Designing a nanobody against Kaumoebavirus thymidine kinase

Target, Kaumoebavirus thymidine kinase: MAGKIISIVGPMYAGKSESLIRMVNRYTIAKKKCLVIAHSSDNRYSEGHNLCTHSGISIPALKLEKLQLDASPYDVVAIDEGQFFSDLIDFVDEWARKGKIILVSALSADYKMEPFPIVARLLARSEKIVPITAICSECQKSASFTKKINGDGALIDVGGIDKYKATCRKCHASVSNVST

Starting nanobody: QVQLVESGGGVVQPGRSLRLSCAASGSDSSFIEIGWYRQAPGKQRELVASIIVPVKETNYADSVKGRFTISRDNSKNTMYLQMNSLKPEDTAVYYCYAIDPLTYEYLNGRPPNYWGQGTQVTVSS

The site spans a helical stretch of the target (Val24, Asn25, Thr28, Ile29), strands carrying Cys34, Leu35, Ile59, Pro60 and Leu62, and loops bearing Lys33, Leu69 and Tyr74. The starting nanobody reaches it with all three binding loops, CDR1, CDR2 and CDR3. Numbering is sequential along each chain, not by an antibody scheme, and every swap is in the binder. All structures and outcomes here are computed predictions, and none comes from an assay.

1. Q: With Val55Phe and Pro112Ser in the binder, is the predicted complex more or less stable? A: Much less stable. In the starting design, CDR2's Val55 rests against target Leu64 and Leu69, and CDR3's Pro112 against target Pro60. The candidate has no reliable modelled placement. A phenyl ring may be too bulky for valine's spot, but either swap could be responsible, and neither is kept.

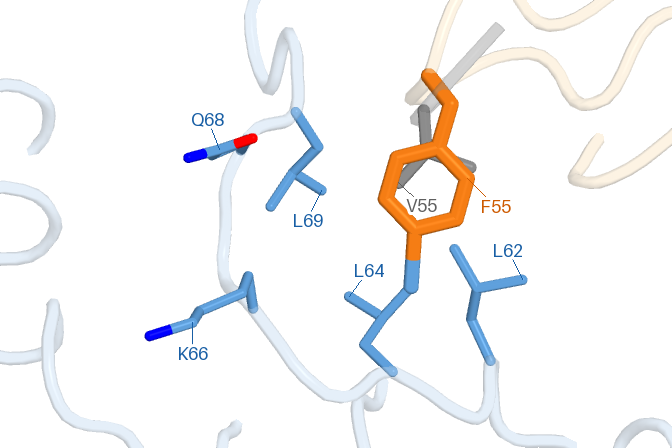
Val55Phe near target Leu62, Leu64 and Leu69, with the old side chain gray, the new one orange and target residues blue. Here and below, any dashes link polar atoms that lie close in one sampled model; the discussion ignores those that don't recur across predictions.

2. Q: Are Ser29Phe and Leu102Ala a predicted upgrade over the best design so far, still the starting one? A: No, they are a large downgrade. Ser29 in CDR1 only grazes target Pro73, whereas Leu102 in CDR3 touches target Val24, Thr28 and Ile59 and shares a backbone hydrogen bond with Cys34. The candidate cannot be placed with confidence. Alanine plausibly leaves that hydrophobic patch uncovered, though the added phenylalanine may also matter.

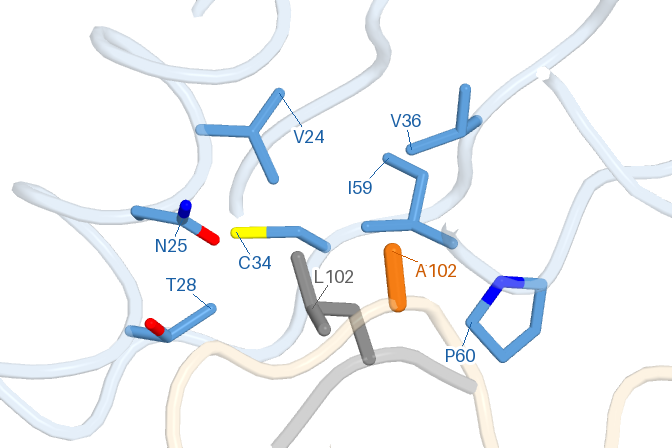
Leu102Ala beside target Val24, Thr28, Cys34 and Ile59.

3. Q: Do Asp28Gln and Ile32Phe compromise predicted recognition of the target? A: Yes, severely. In CDR1, Asp28 forms a salt bridge with target Lys33, and Ile32 leans on target Leu62. Glutamine removes the charge and phenylalanine adds a rigid ring, but without a trustworthy pose their effects cannot be separated. The starting design stays.

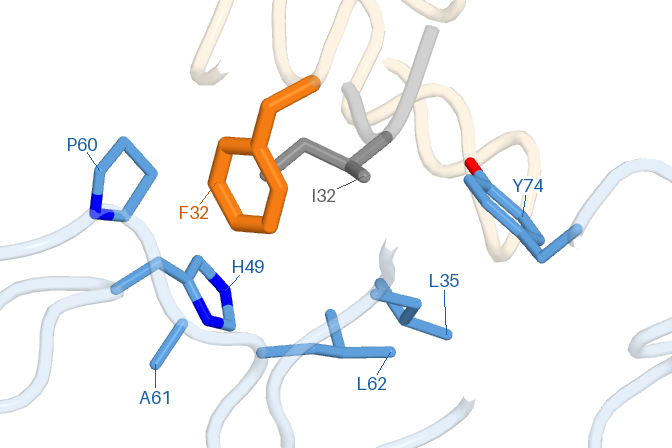
Ile32Phe among target Leu35, Pro60, Leu62 and Tyr74.

4. Q: If Leu102Val and Tyr106Trp go into CDR3, is the modelled complex more or less stable? A: More stable. Val102 keeps leucine's contacts, including the backbone bond to target Cys34, and adds packing against Cys34 and Pro60. Trp106 gives up tyrosine's hydrogen bond to the backbone of target Ser58 but still covers Ile59 and Pro60. A compact branched side chain and a broader ring may together fit this nonpolar strand better. Both swaps carry forward.

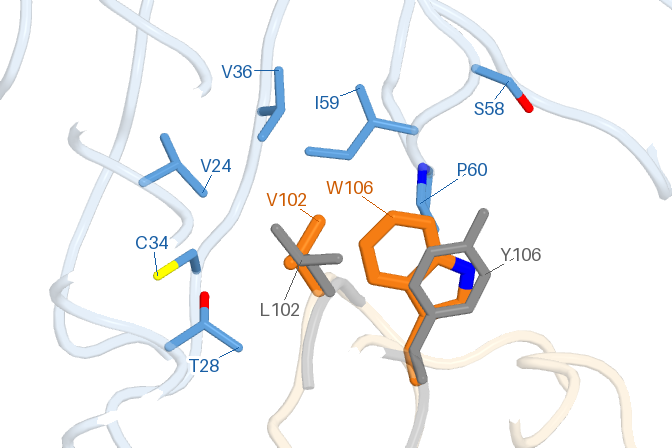
Leu102Val and Tyr106Trp by target Cys34, Ser58, Ile59 and Pro60.

5. Q: Are Asp28Ile and Ile32Met an upgrade for predicted binding? A: Yes, they are an upgrade. Ile28 loses the salt bridge and makes no lasting target contact. Where Ile32 touches target Leu62 and Tyr74, Met32 reaches Leu35, Pro60, Ala61 and Leu62, which suggests that a long, flexible, nonpolar chain suits this patch. Binder Ser30 also gains a hydrogen bond to target Lys33, and binder Glu33 one to target His49. The salt bridge appears dispensable, and both swaps join the best design so far.

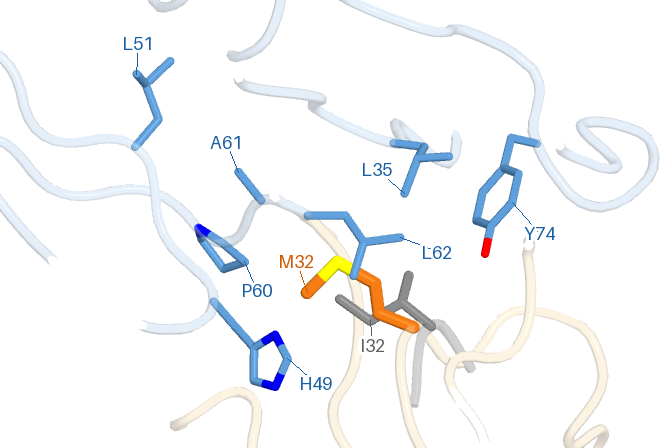
Ile32Met near target Leu35, Pro60, Ala61 and Leu62.

6. Q: Do Met32Gln and Pro54Thr compromise recognition in the model? A: Yes, badly, and no dependable pose emerges. Besides replacing the methionine, the candidate removes CDR2's Pro54, which nestles against target Leu35, Leu62, Leu69 and Tyr74 and makes a backbone hydrogen bond with Asp70. Both swaps bring polar groups to a leucine-rich surface, and losing proline may also loosen the loop. Neither is kept.

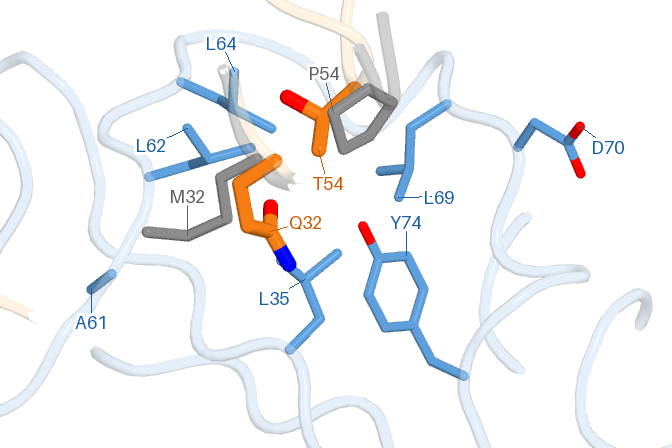
Met32Gln and Pro54Thr, laid onto the earlier design's pose, near target Leu35, Leu62, Leu69 and Tyr74.

7. Q: With Ile52Tyr and Tyr104Gln, is the complex expected to be more or less stable? A: Far less stable. Ile52 in CDR2 touches target Leu62, and Tyr104 in CDR3 lies against target Ile29 and Lys31. The candidate's position on the target is uncertain, so crowding at 52 and the loss of a flat ring at 104 are only possible explanations. Both swaps are dropped.

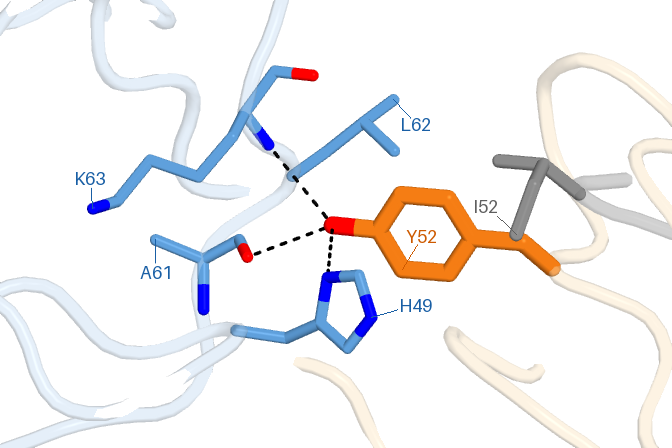
Ile52Tyr next to target His49, Ala61, Leu62 and Lys63.

8. Q: Are Met32Ile and Pro112Asp a predicted upgrade over the best design so far? A: No, they are a downgrade. Back at position 32, isoleucine touches only target Tyr74, abandoning methionine's four partners. Asp112 meets target Pro60 just as proline does. The lost packing is the more visible explanation, although the new charge may contribute. Met32 and Pro112 stay.

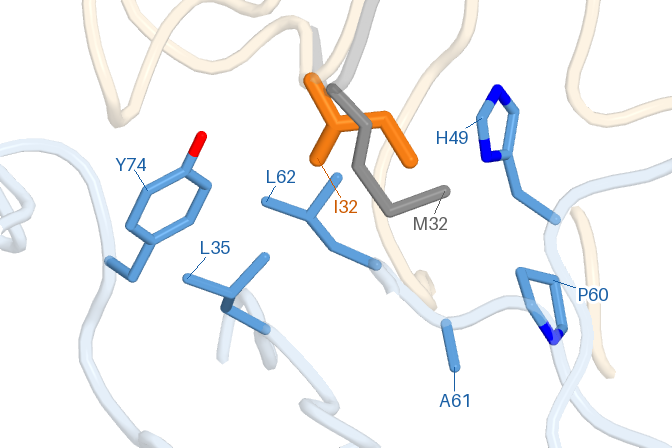
Met32Ile beside target Leu35, Pro60, Leu62 and Tyr74.

9. Q: Do Glu33Gln and Pro101Glu compromise computed recognition? A: Yes, heavily. CDR1's Glu33 hydrogen-bonds to target His49, while CDR3's Pro101 sits against target Lys33 and Tyr74. The candidate finds no convincing placement. Neutralizing position 33 may weaken the histidine contact, and glutamate at 101 replaces a rigid nonpolar ring with a flexible charge. Neither swap survives.

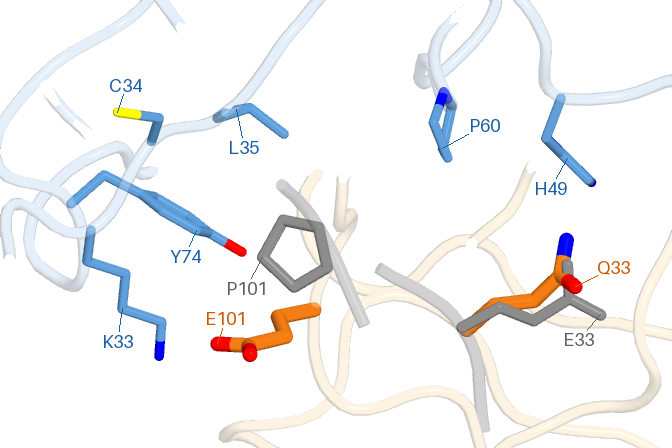
Pro101Glu and Glu33Gln near target Lys33, His49 and Tyr74.

10. Q: If Phe31Tyr and Met32Lys enter CDR1, is the predicted complex more or less stable? A: Much less stable. Tyr31 preserves the backbone hydrogen bond to target Tyr74. Lys32 still touches target Leu35, Ala61 and Leu62, and even bonds to Ala61's backbone, but loses Pro60. Binder Ser30 also loses its backbone bond to target Tyr74. Placing a charge among nonpolar residues probably costs more than one hydrogen bond repays, though lysine is not tested alone. Both are discarded.

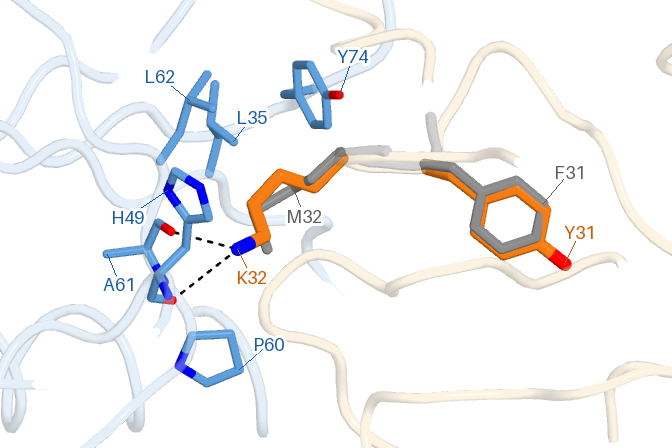
Met32Lys and Phe31Tyr by target Leu35, Ala61, Leu62 and Tyr74.

11. Q: Is Pro112Asn an upgrade for modelled binding? A: Yes, it is an upgrade. Asparagine touches target Pro60 as proline does, while binder Ser30 loses its contacts with target Lys33 and binder Pro101 eases away from target Tyr74. These contacts do not explain the gain, which may come from how CDR3 settles. Asn112 becomes part of the best design so far.

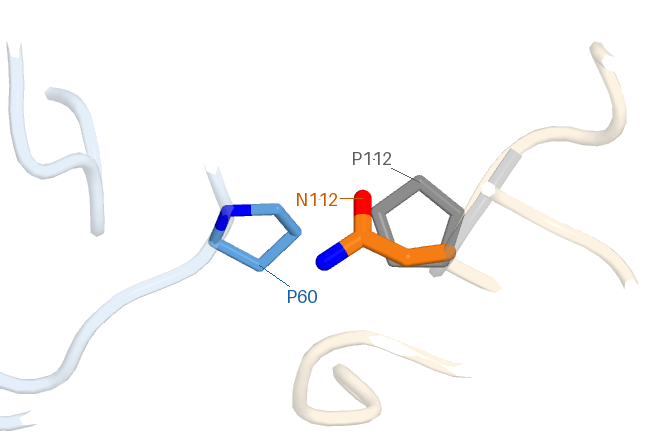
Pro112Asn next to target Pro60.

12. Q: Do Ser30Asn and Pro101Asn compromise predicted recognition? A: Yes, recognition suffers. Asn30 retains serine's contacts with target Tyr74 and adds Pro73, and Asn101 presses on Tyr74, which proline now only brushes. However, binder Phe31 loses its backbone bond to target Tyr74, Met32 loses target Leu35, and Pro54 loses target Tyr74. The local gains seem to come at the neighbors' expense, and neither swap is kept.

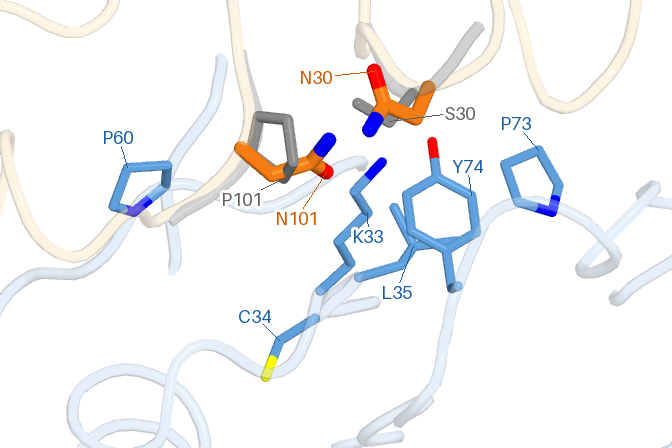
Ser30Asn and Pro101Asn near target Leu35, Pro73 and Tyr74.

13. Q: With Asn112Gln, is the computed complex more or less stable? A: Less stable. Glutamine offers the same amide on a chain one carbon longer, and still touches target Pro60. The contacts give no reason for the difference, but this single swap shows that the prediction prefers asparagine, which stays.

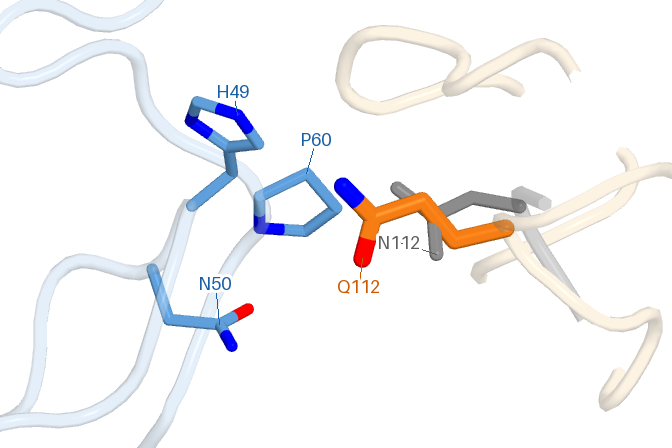
Asn112Gln beside target His49, Asn50 and Pro60.

14. Q: Is Val102Asp a predicted upgrade over the best design so far? A: No, it is a large downgrade. Val102 now sits against target Ile59 and Pro60, whereas aspartate merely skims Thr28 and Pro60. Binder Thr103 picks up target Val24 and Ile59, and binder Lys56 forms a salt bridge with target Asp70, but binder Met32, Glu33 and Tyr104 each lose a contact. As the only swap, aspartate accounts for the drop, probably because its charge is ill suited to this hydrophobic patch. Valine remains.

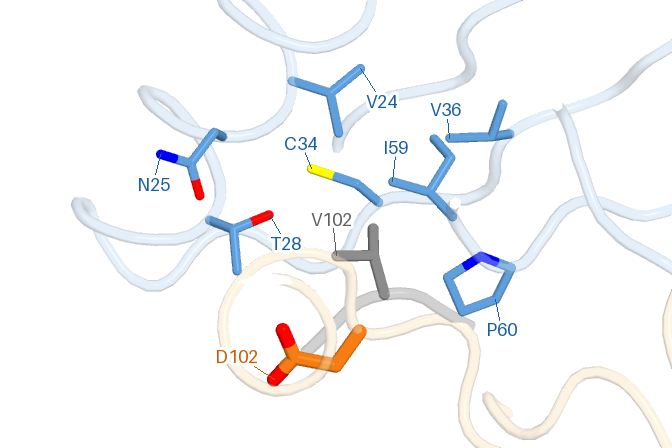
Val102Asp among target Val24, Thr28, Ile59 and Pro60.

15. Q: Do Val102Ala and Thr103Ile compromise recognition in the prediction? A: Yes, greatly. Ala102 holds no consistent target contact. Ile103 reaches target Val24 and Ile59, where threonine only grazes Thr28. Binder Tyr104 trades target Lys31 for Thr28, while binder Glu33 loses its bond to target His49 and Leu107 loses target Thr28. Extra bulk next door apparently cannot stand in for valine, and both swaps are set aside.

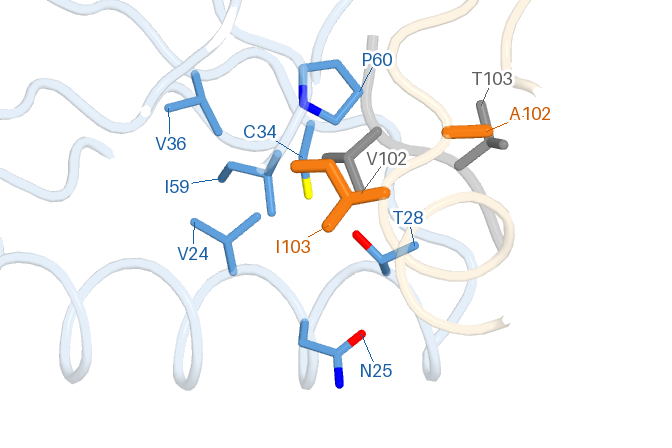
Val102Ala and Thr103Ile by target Val24, Thr28, Ile59 and Pro60.

16. Q: If Tyr104Phe and Leu107Met go into CDR3, is the modelled complex more or less stable? A: Less stable. Phe104 keeps target Ile29 and Lys31 and adds Thr28, while Met107 matches leucine's contacts with target Asn25 and Thr28. Farther off, binder Ser30 and Pro101 gain target Lys33, and Ser30 loses its backbone bond to target Tyr74. These shifts do not clearly explain the decline. Neither swap is kept.

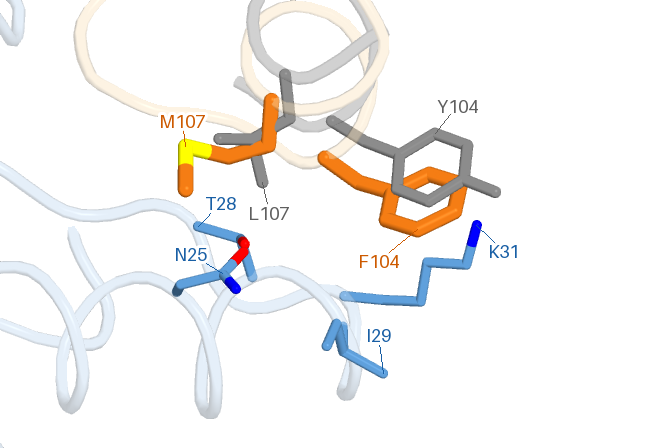
Tyr104Phe and Leu107Met against target Asn25, Thr28, Ile29 and Lys31.

The best design overall is candidate 11, carrying Asp28Ile, Ile32Met, Leu102Val, Tyr106Trp and Pro112Asn. It is predicted to bind far better than the starting nanobody, with a confidently modelled interface.

Final nanobody: QVQLVESGGGVVQPGRSLRLSCAASGSISSFMEIGWYRQAPGKQRELVASIIVPVKETNYADSVKGRFTISRDNSKNTMYLQMNSLKPEDTAVYYCYAIDPVTYEWLNGRPNNYWGQGTQVTVSS

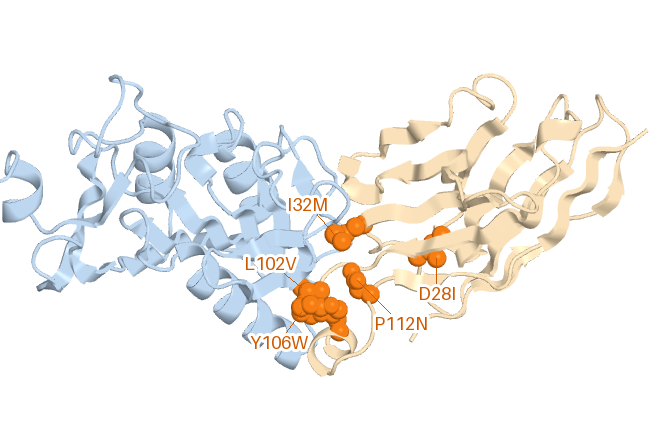
The whole final complex, with the target pale blue, the binder pale orange and side chains that differ from the start as orange spheres.

For this target, the predictions favor well-fitted nonpolar side chains around its Leu35, Ile59, Pro60 and Leu62. In the binder, that means flexible methionine at 32, compact valine at 102 and a broad tryptophan at 106, although each arrives as one of a pair of swaps. Binder Ile52, Pro54 and Val55 cover the target's leucines, while Tyr104 and Leu107 cover its helix. The modelled polar anchors are backbone bonds from binder Ser30, Phe31 and Pro54 to target Tyr74 and Asp70, plus binder Glu33's bond to target His49. At binder position 112, asparagine is preferred over proline or glutamine.

The clearest thing to avoid is a negative charge at binder position 102. Paired swaps also caution against alanine there, polar or charged residues at 32, aromatic rings at 32, 52 or 55, and replacing the prolines at 54 and 101. An added salt bridge or hydrogen bond does not rescue predicted binding in the candidates that give up this central packing.